A helical minibinder for a phage gp6-like head-tail connector protein

The binder covered a surface made of several helices and an adjoining loop, where aromatic and aliphatic side chains lay among polar and charged ones. This surface belonged to the target, a phage gp6-like head-tail connector protein from the Terrabacteria group. All structures and binding effects described here were computed, not measured.

Target sequence: MSVSSNLLNLVKSSLMISESESFADTELSALIESALTLVKSTGVSDTHLLDHDVQSLVLIYVKTFFGFKGDGSVKELPQAFYFLLKQVSISKGT

Starting binder sequence: QNPFLNLSAEEQEEKLRKMIAELHKAYNEEVSKAKSPEEKRRILDQMNSELAELYRQYQAAQEAVEARAAQ

Predicted complex (target, then binder):
Amino acid sequence: MSVSSNLLNLVKSSLMISESESFADTELSALIESALTLVKSTGVSDTHLLDHDVQSLVLIYVKTFFGFKGDGSVKELPQAFYFLLKQVSISKGT
Amino acid sequence: QNPFLNLSAEEQEEKLRKMIAELHKAYNEEVSKAKSPEEKRRILDQMNSELAELYRQYQAAQEAVEARAAQ
């Protein structure tokens, strides 16, 4: 499954990773796709997946799980993610 | 069976928060052991499927509370 280069670059910029650094591209692309799959599974239409509020959901998701290591901490999506997801699913769902 | 039915709106939100936390906890160990981005994605996609189902059950229960309140 492909991830748009614009979304990948947006995510990299938010993480302070330059576009020319490719070390994390595979992990970031996998996380972006997992986030989009979750958003679609709540009923959000494919035509809205590049809307700015969906991009915000993707960014929060990636920031939560990127670089996740077995350090003993529990990684979980913040409550703000679920509030935004609810609003998006209502306004942009089918 | 829907675990959110017969709860107040406040109780439904608290239960959702707890069940999401438990689901993340169950999957954190698997994600931390992932040896590749592809394995990490597979594990997260499975967790996301369970999150989506939980969210749908929560939404259905919210609608039932709203229907009672509108009587």

The binder had 71 residues and met the target with two helices. Each design was made from the best design so far and compared with it. Below, a numbered position always belongs to the binder.

With E changed to G at position 38, in the second helix, predicted affinity fell. The binder's E38 had only grazed target T26, and the variant could not be placed reliably on the target. So slight a contact explained little, though glycine's flexibility may have destabilized the helix. The starting design was retained.

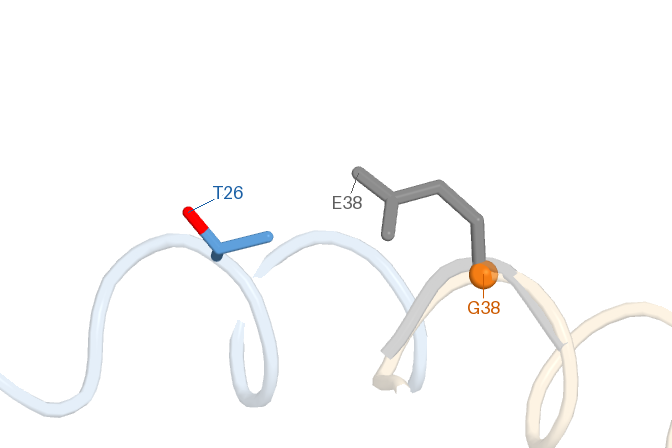
E to G at position 38, with the old side chain in gray, the new one in orange and target T26 in blue. Throughout, dashed lines are the polar contacts of just the one model drawn; some don't hold up in repeat predictions, and the text doesn't count them.

When the binder carried L to F at position 51, in the second helix, its predicted affinity rose sharply. Leucine had scarcely reached target L38 and Y82, whereas phenylalanine packed against both and against target L85. The larger ring probably filled a hydrophobic space that leucine left partly empty. Although the first helix lost contacts with target F68 and K75, this became the best design so far.

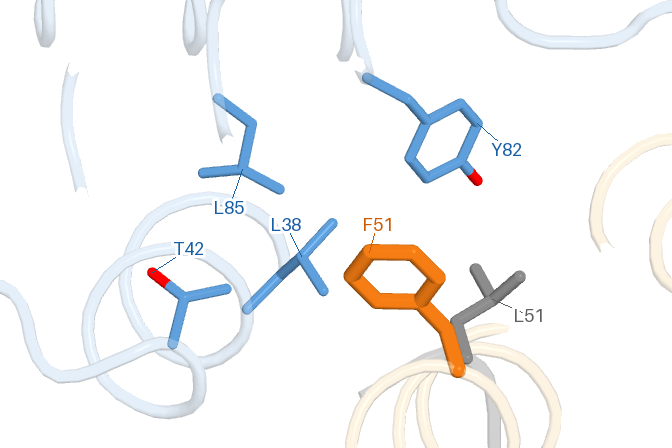
L to F at position 51, with target L38, T42, Y82 and L85.

With Q to W at position 62 in place, computed binding was much weaker than for the best design so far. In that design, the glutamine, late in the second helix, had no lasting target contact. Tryptophan rested on target I90, but binder K40 and L44 lost their packing against target F65 and Y61, respectively. Accommodating the bulky ring may have disturbed the other end of the helix. The change was dropped.

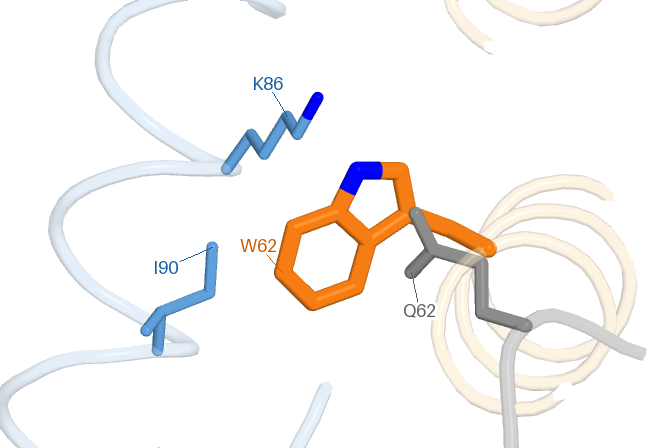
Q to W at position 62, with target K86 and I90.

In the first helix, I to L at position 20 and V to Y at position 31 together greatly lowered predicted binding. Position 20 lost its hold on target Y82, and position 31 traded target F65 for F68. The binder shifted, and its H24 also lost a hydrogen bond and packing with target Y82. New contacts with the target loop apparently did not compensate, but neither change could be blamed alone. Both were discarded.

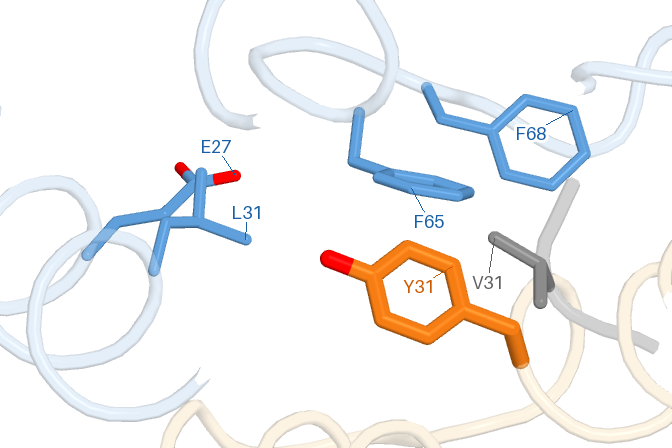
V to Y at position 31, with target E27, L31, F65 and F68.

With R to N at position 17 and Q to S at position 59 introduced, modelled affinity fell steeply. In the binder's first helix, R17 had brushed target Q79, and in its second, Q59 had brushed target T42 and S89. Neither shorter replacement held a steady contact. Such marginal contacts did not explain so large a loss. The pair was not kept.

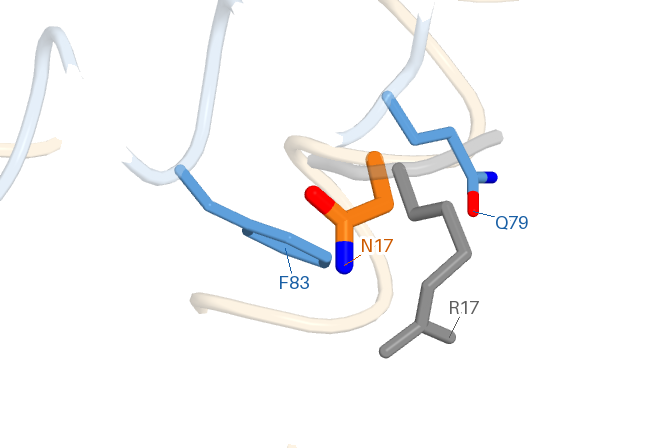
R to N at position 17, with target Q79 and F83.

When the binder carried M to F at position 47, in the second helix, its expected affinity dropped. Methionine had only skimmed target F65, while phenylalanine pressed against target F65 and L77. The binder moved, however, separating its H24 from target Y82 and its V31 from target F65. The ring seemed to gain its contacts at the expense of existing ones, and methionine stayed.

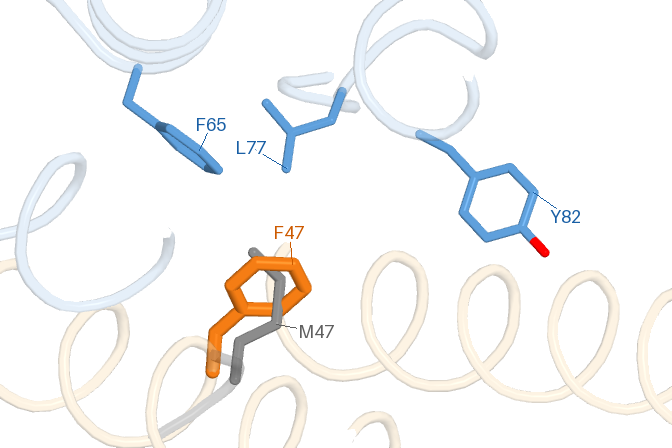
M to F at position 47, with target F65, L77 and Y82.

With R to H at position 17 and L to M at position 44 in place, predicted binding was far weaker than for the best design so far. Binder R17 had been peripheral, but L44, in the second helix, had nestled against target Y61 and F65. Disturbing that fit was a plausible cause, although the variant had no trustworthy bound arrangement and the changes were not separated. Neither was carried forward.

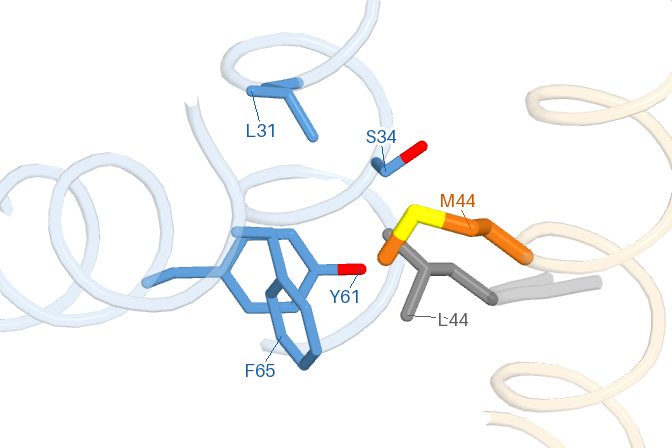
L to M at position 44, with target L31, S34, Y61 and F65.

Here I to V at position 20 and N to E at position 28 sharply lowered computed binding. Binder I20 had lain against target Y82, while binder N28 had touched target V74 and hydrogen-bonded to target E76. The variant's placement was uncertain. Valine may have been too short, or glutamate may have been repelled by target E76, which was also acidic. Both changes were set aside.

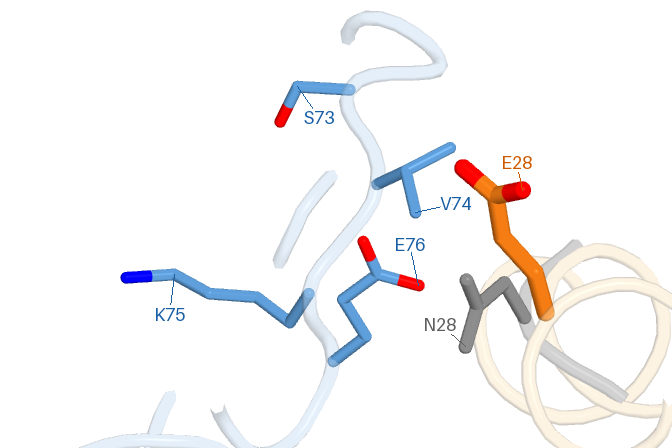
N to E at position 28, with the variant laid onto the earlier design's pose beside target S73, V74, K75 and E76.

With H to Q at position 24 introduced in the first helix, predicted affinity rose. Histidine had packed against target E76, L77 and Y82 and hydrogen-bonded to that tyrosine. Glutamine still lay against target L77 and Y82 but bonded to the backbone of L77 instead. Its flexible amide probably suited the exposed backbone of this loop better than a rigid ring did. This became the best design so far.

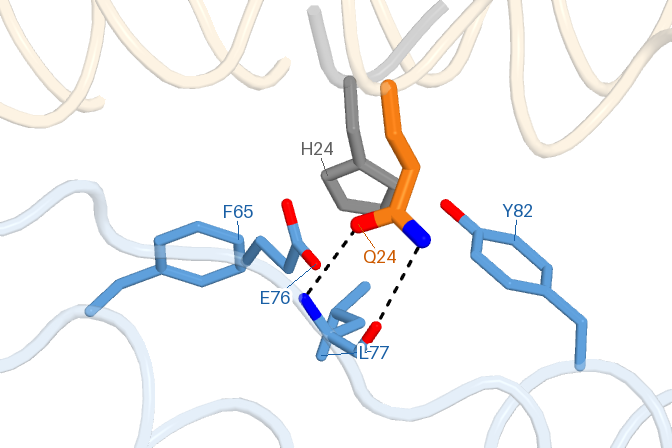
H to Q at position 24, with target F65, E76, L77 and Y82.

When the binder carried A to G at position 21, its modelled affinity held steady. Both residues made only glancing contact with target Q79 from the first helix, suggesting that the methyl group contributed little to the interface. Alanine was retained.

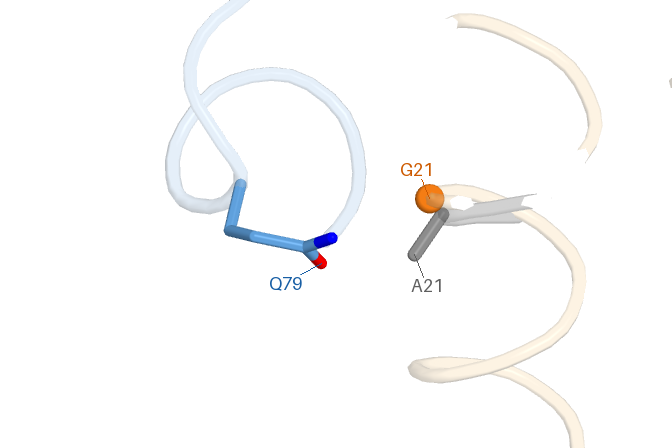
A to G at position 21, with target Q79.

With L to F at position 16 and R to K at position 41 in place, predicted binding was stronger than for the best design so far. In the first helix, leucine had hardly reached target K86, whereas phenylalanine settled against target F83. In the second, arginine's salt bridge to target E33 and contact with S34 gave way to lysine packing on target A30 and E33. Binder P37 also gained contact with target T26. The new aromatic pairing may have helped, but the credit could not be divided. Both changes were carried forward.

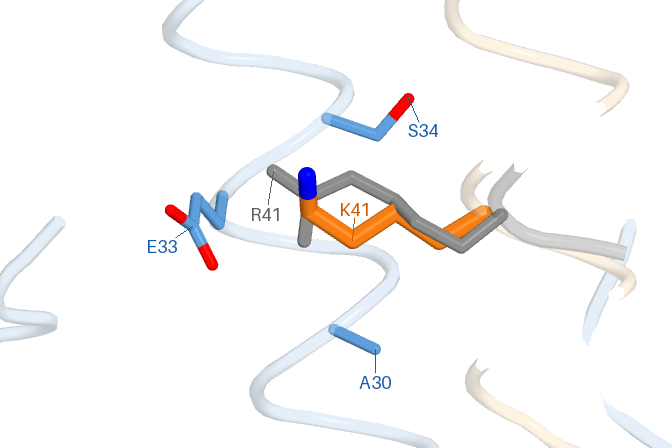
R to K at position 41, with target A30, E33 and S34.

Together, K to R at position 41 and Y to H at position 55 greatly lowered expected binding. Arginine restored the salt bridge to target E33. Farther along the second helix, tyrosine had covered target T42, K86 and S89 and hydrogen-bonded to that serine, but histidine reached only T42. Binder N28 also lost its grip on target E76. Reduced packing may have mattered, though neither change was isolated. The pair was dropped.

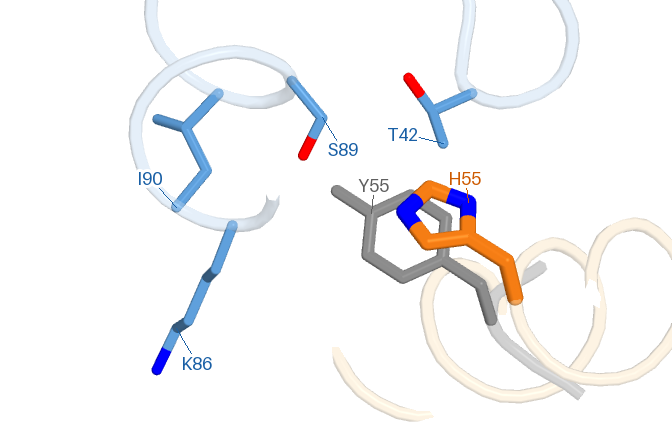
Y to H at position 55, with target T42, K86, S89 and I90.

With R to K at position 56 introduced, computed affinity stayed about level. Neither side chain made a persistent target contact from this part of the second helix, and the positive charge was preserved, which probably accounted for the indifference. Arginine stayed.

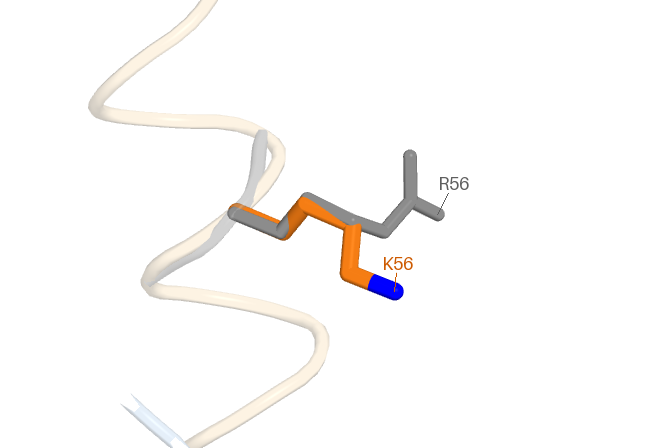
R to K at position 56, with no target residue close enough to be drawn.

When the binder carried Q to H at position 24 and K to L at position 40, its predicted affinity fell sharply. Histidine exchanged the bond to the target L77 backbone for one to target Y82, undoing the earlier favorable change. Lysine, early in the second helix, had formed a salt bridge with target E27 and hydrogen bonds to the backbones of target F65 and G67. Leucine touched target L31 and F68 but could supply none of these polar interactions. Both changes probably contributed, and neither was kept.

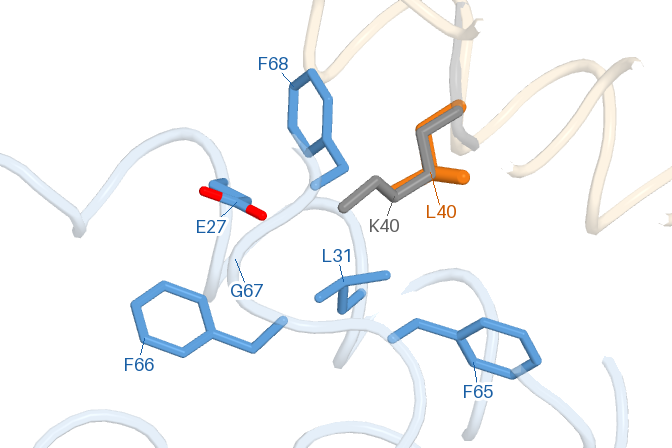
K to L at position 40, with target E27, L31, F65, F66, G67 and F68.

With I to H at position 20 in place, modelled binding was much weaker than for the best design so far. Histidine kept the contact with target Y82 and even added a hydrogen bond to it, while the backbone of binder R17 lost its bond to target Q79. A polar ring may have been costly to bury where isoleucine had fitted, so the change was discarded.

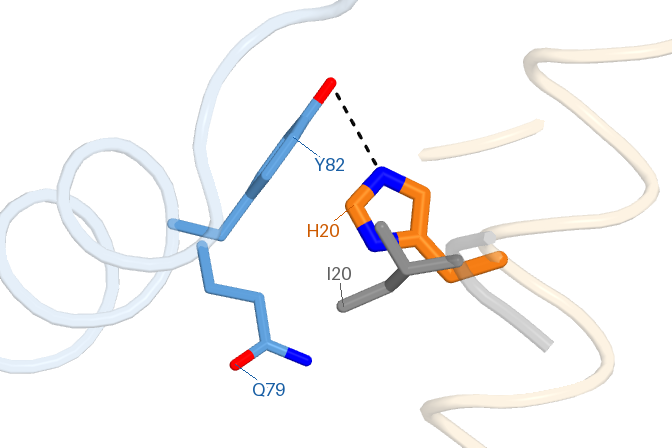
I to H at position 20, with target Q79 and Y82.

Here F to L at position 51 lowered predicted binding by a wide margin. Leucine still met target L38 and Y82 but no longer reached L85, and binder Y55 lost both its packing and its hydrogen bond with target S89. This reversal supported the idea that the site needed the larger ring. Phenylalanine remained.

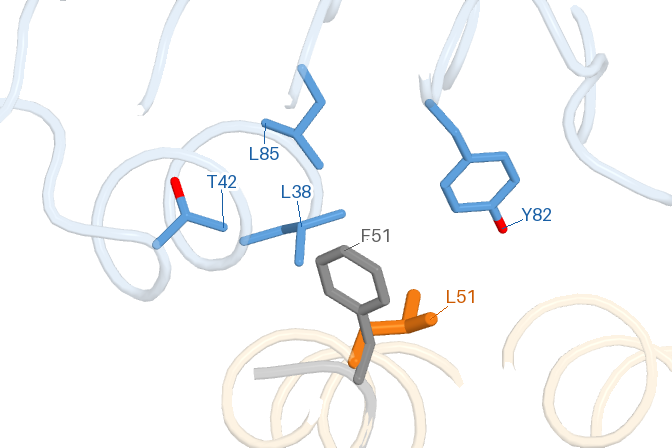
F to L at position 51, with target L38, T42, Y82 and L85.

With Y to L at position 55 introduced, expected affinity held steady. Leucine stayed against target T42 and K86 but gave up the packing and hydrogen bond with target S89. Binder F51 also lost contact with target L38, and binder Y58 its bond to target K86. Nonpolar packing at position 55 seemed sufficient without the hydroxyl, but with no gain, tyrosine was retained.

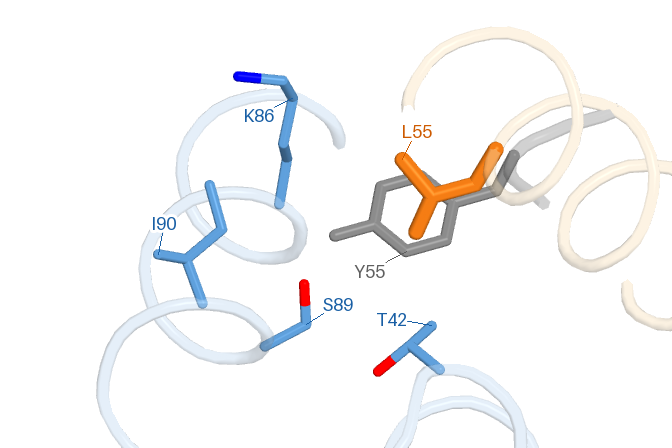
Y to L at position 55, with target T42, K86, S89 and I90.

When the binder carried E to N at position 38, its predicted affinity was about unchanged. The faint contact with target T26 disappeared, as did packing between binder N28 and target E76. The negative charge therefore seemed dispensable, consistent with glycine having acted through the backbone. The change was not adopted.

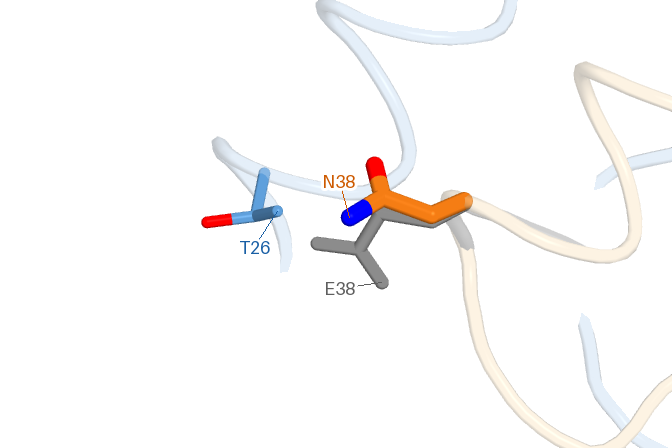
E to N at position 38, with target T26.

The best design overall combined L to F at position 16, H to Q at position 24, R to K at position 41 and L to F at position 51. It was predicted to bind far better than the starting design, and its interface was modelled with confidence.

Final binder sequence: QNPFLNLSAEEQEEKFRKMIAELQKAYNEEVSKAKSPEEKKRILDQMNSEFAELYRQYQAAQEAVEARAAQ

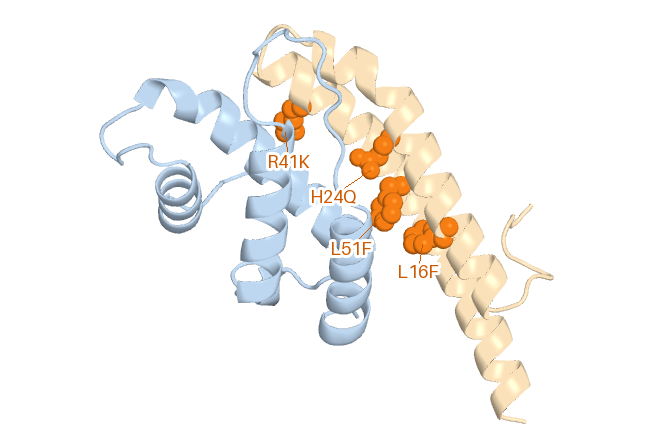
The whole final complex, with the target in pale blue, the binder in pale orange and the side chains that differ from the start as orange spheres.

The predictions favored a binder with well-fitted hydrophobic side chains around target Y82 and polar ones facing the target loop. The clearest preferences were phenylalanine at position 51, reaching target L38, Y82 and L85, and glutamine at position 24, bonding to the target L77 backbone. Isoleucine was preferred at position 20, although only histidine was tried there alone. Phenylalanine at position 16, against target F83, and lysine at position 41, against target A30 and E33, were favored as a pair. Position 55 accepted either tyrosine or leucine over target T42 and K86.

Less certainly, because the evidence came from paired changes, the predictions favored keeping lysine at position 40 for target E27 and the loop backbone, leucine at position 44 for target Y61 and F65, and neutral asparagine at position 28 beside target E76. They argued against glycine at position 38, histidine at position 20, and the bulky rings tried at positions 47 and 62, where a new local contact came with the loss of established ones elsewhere.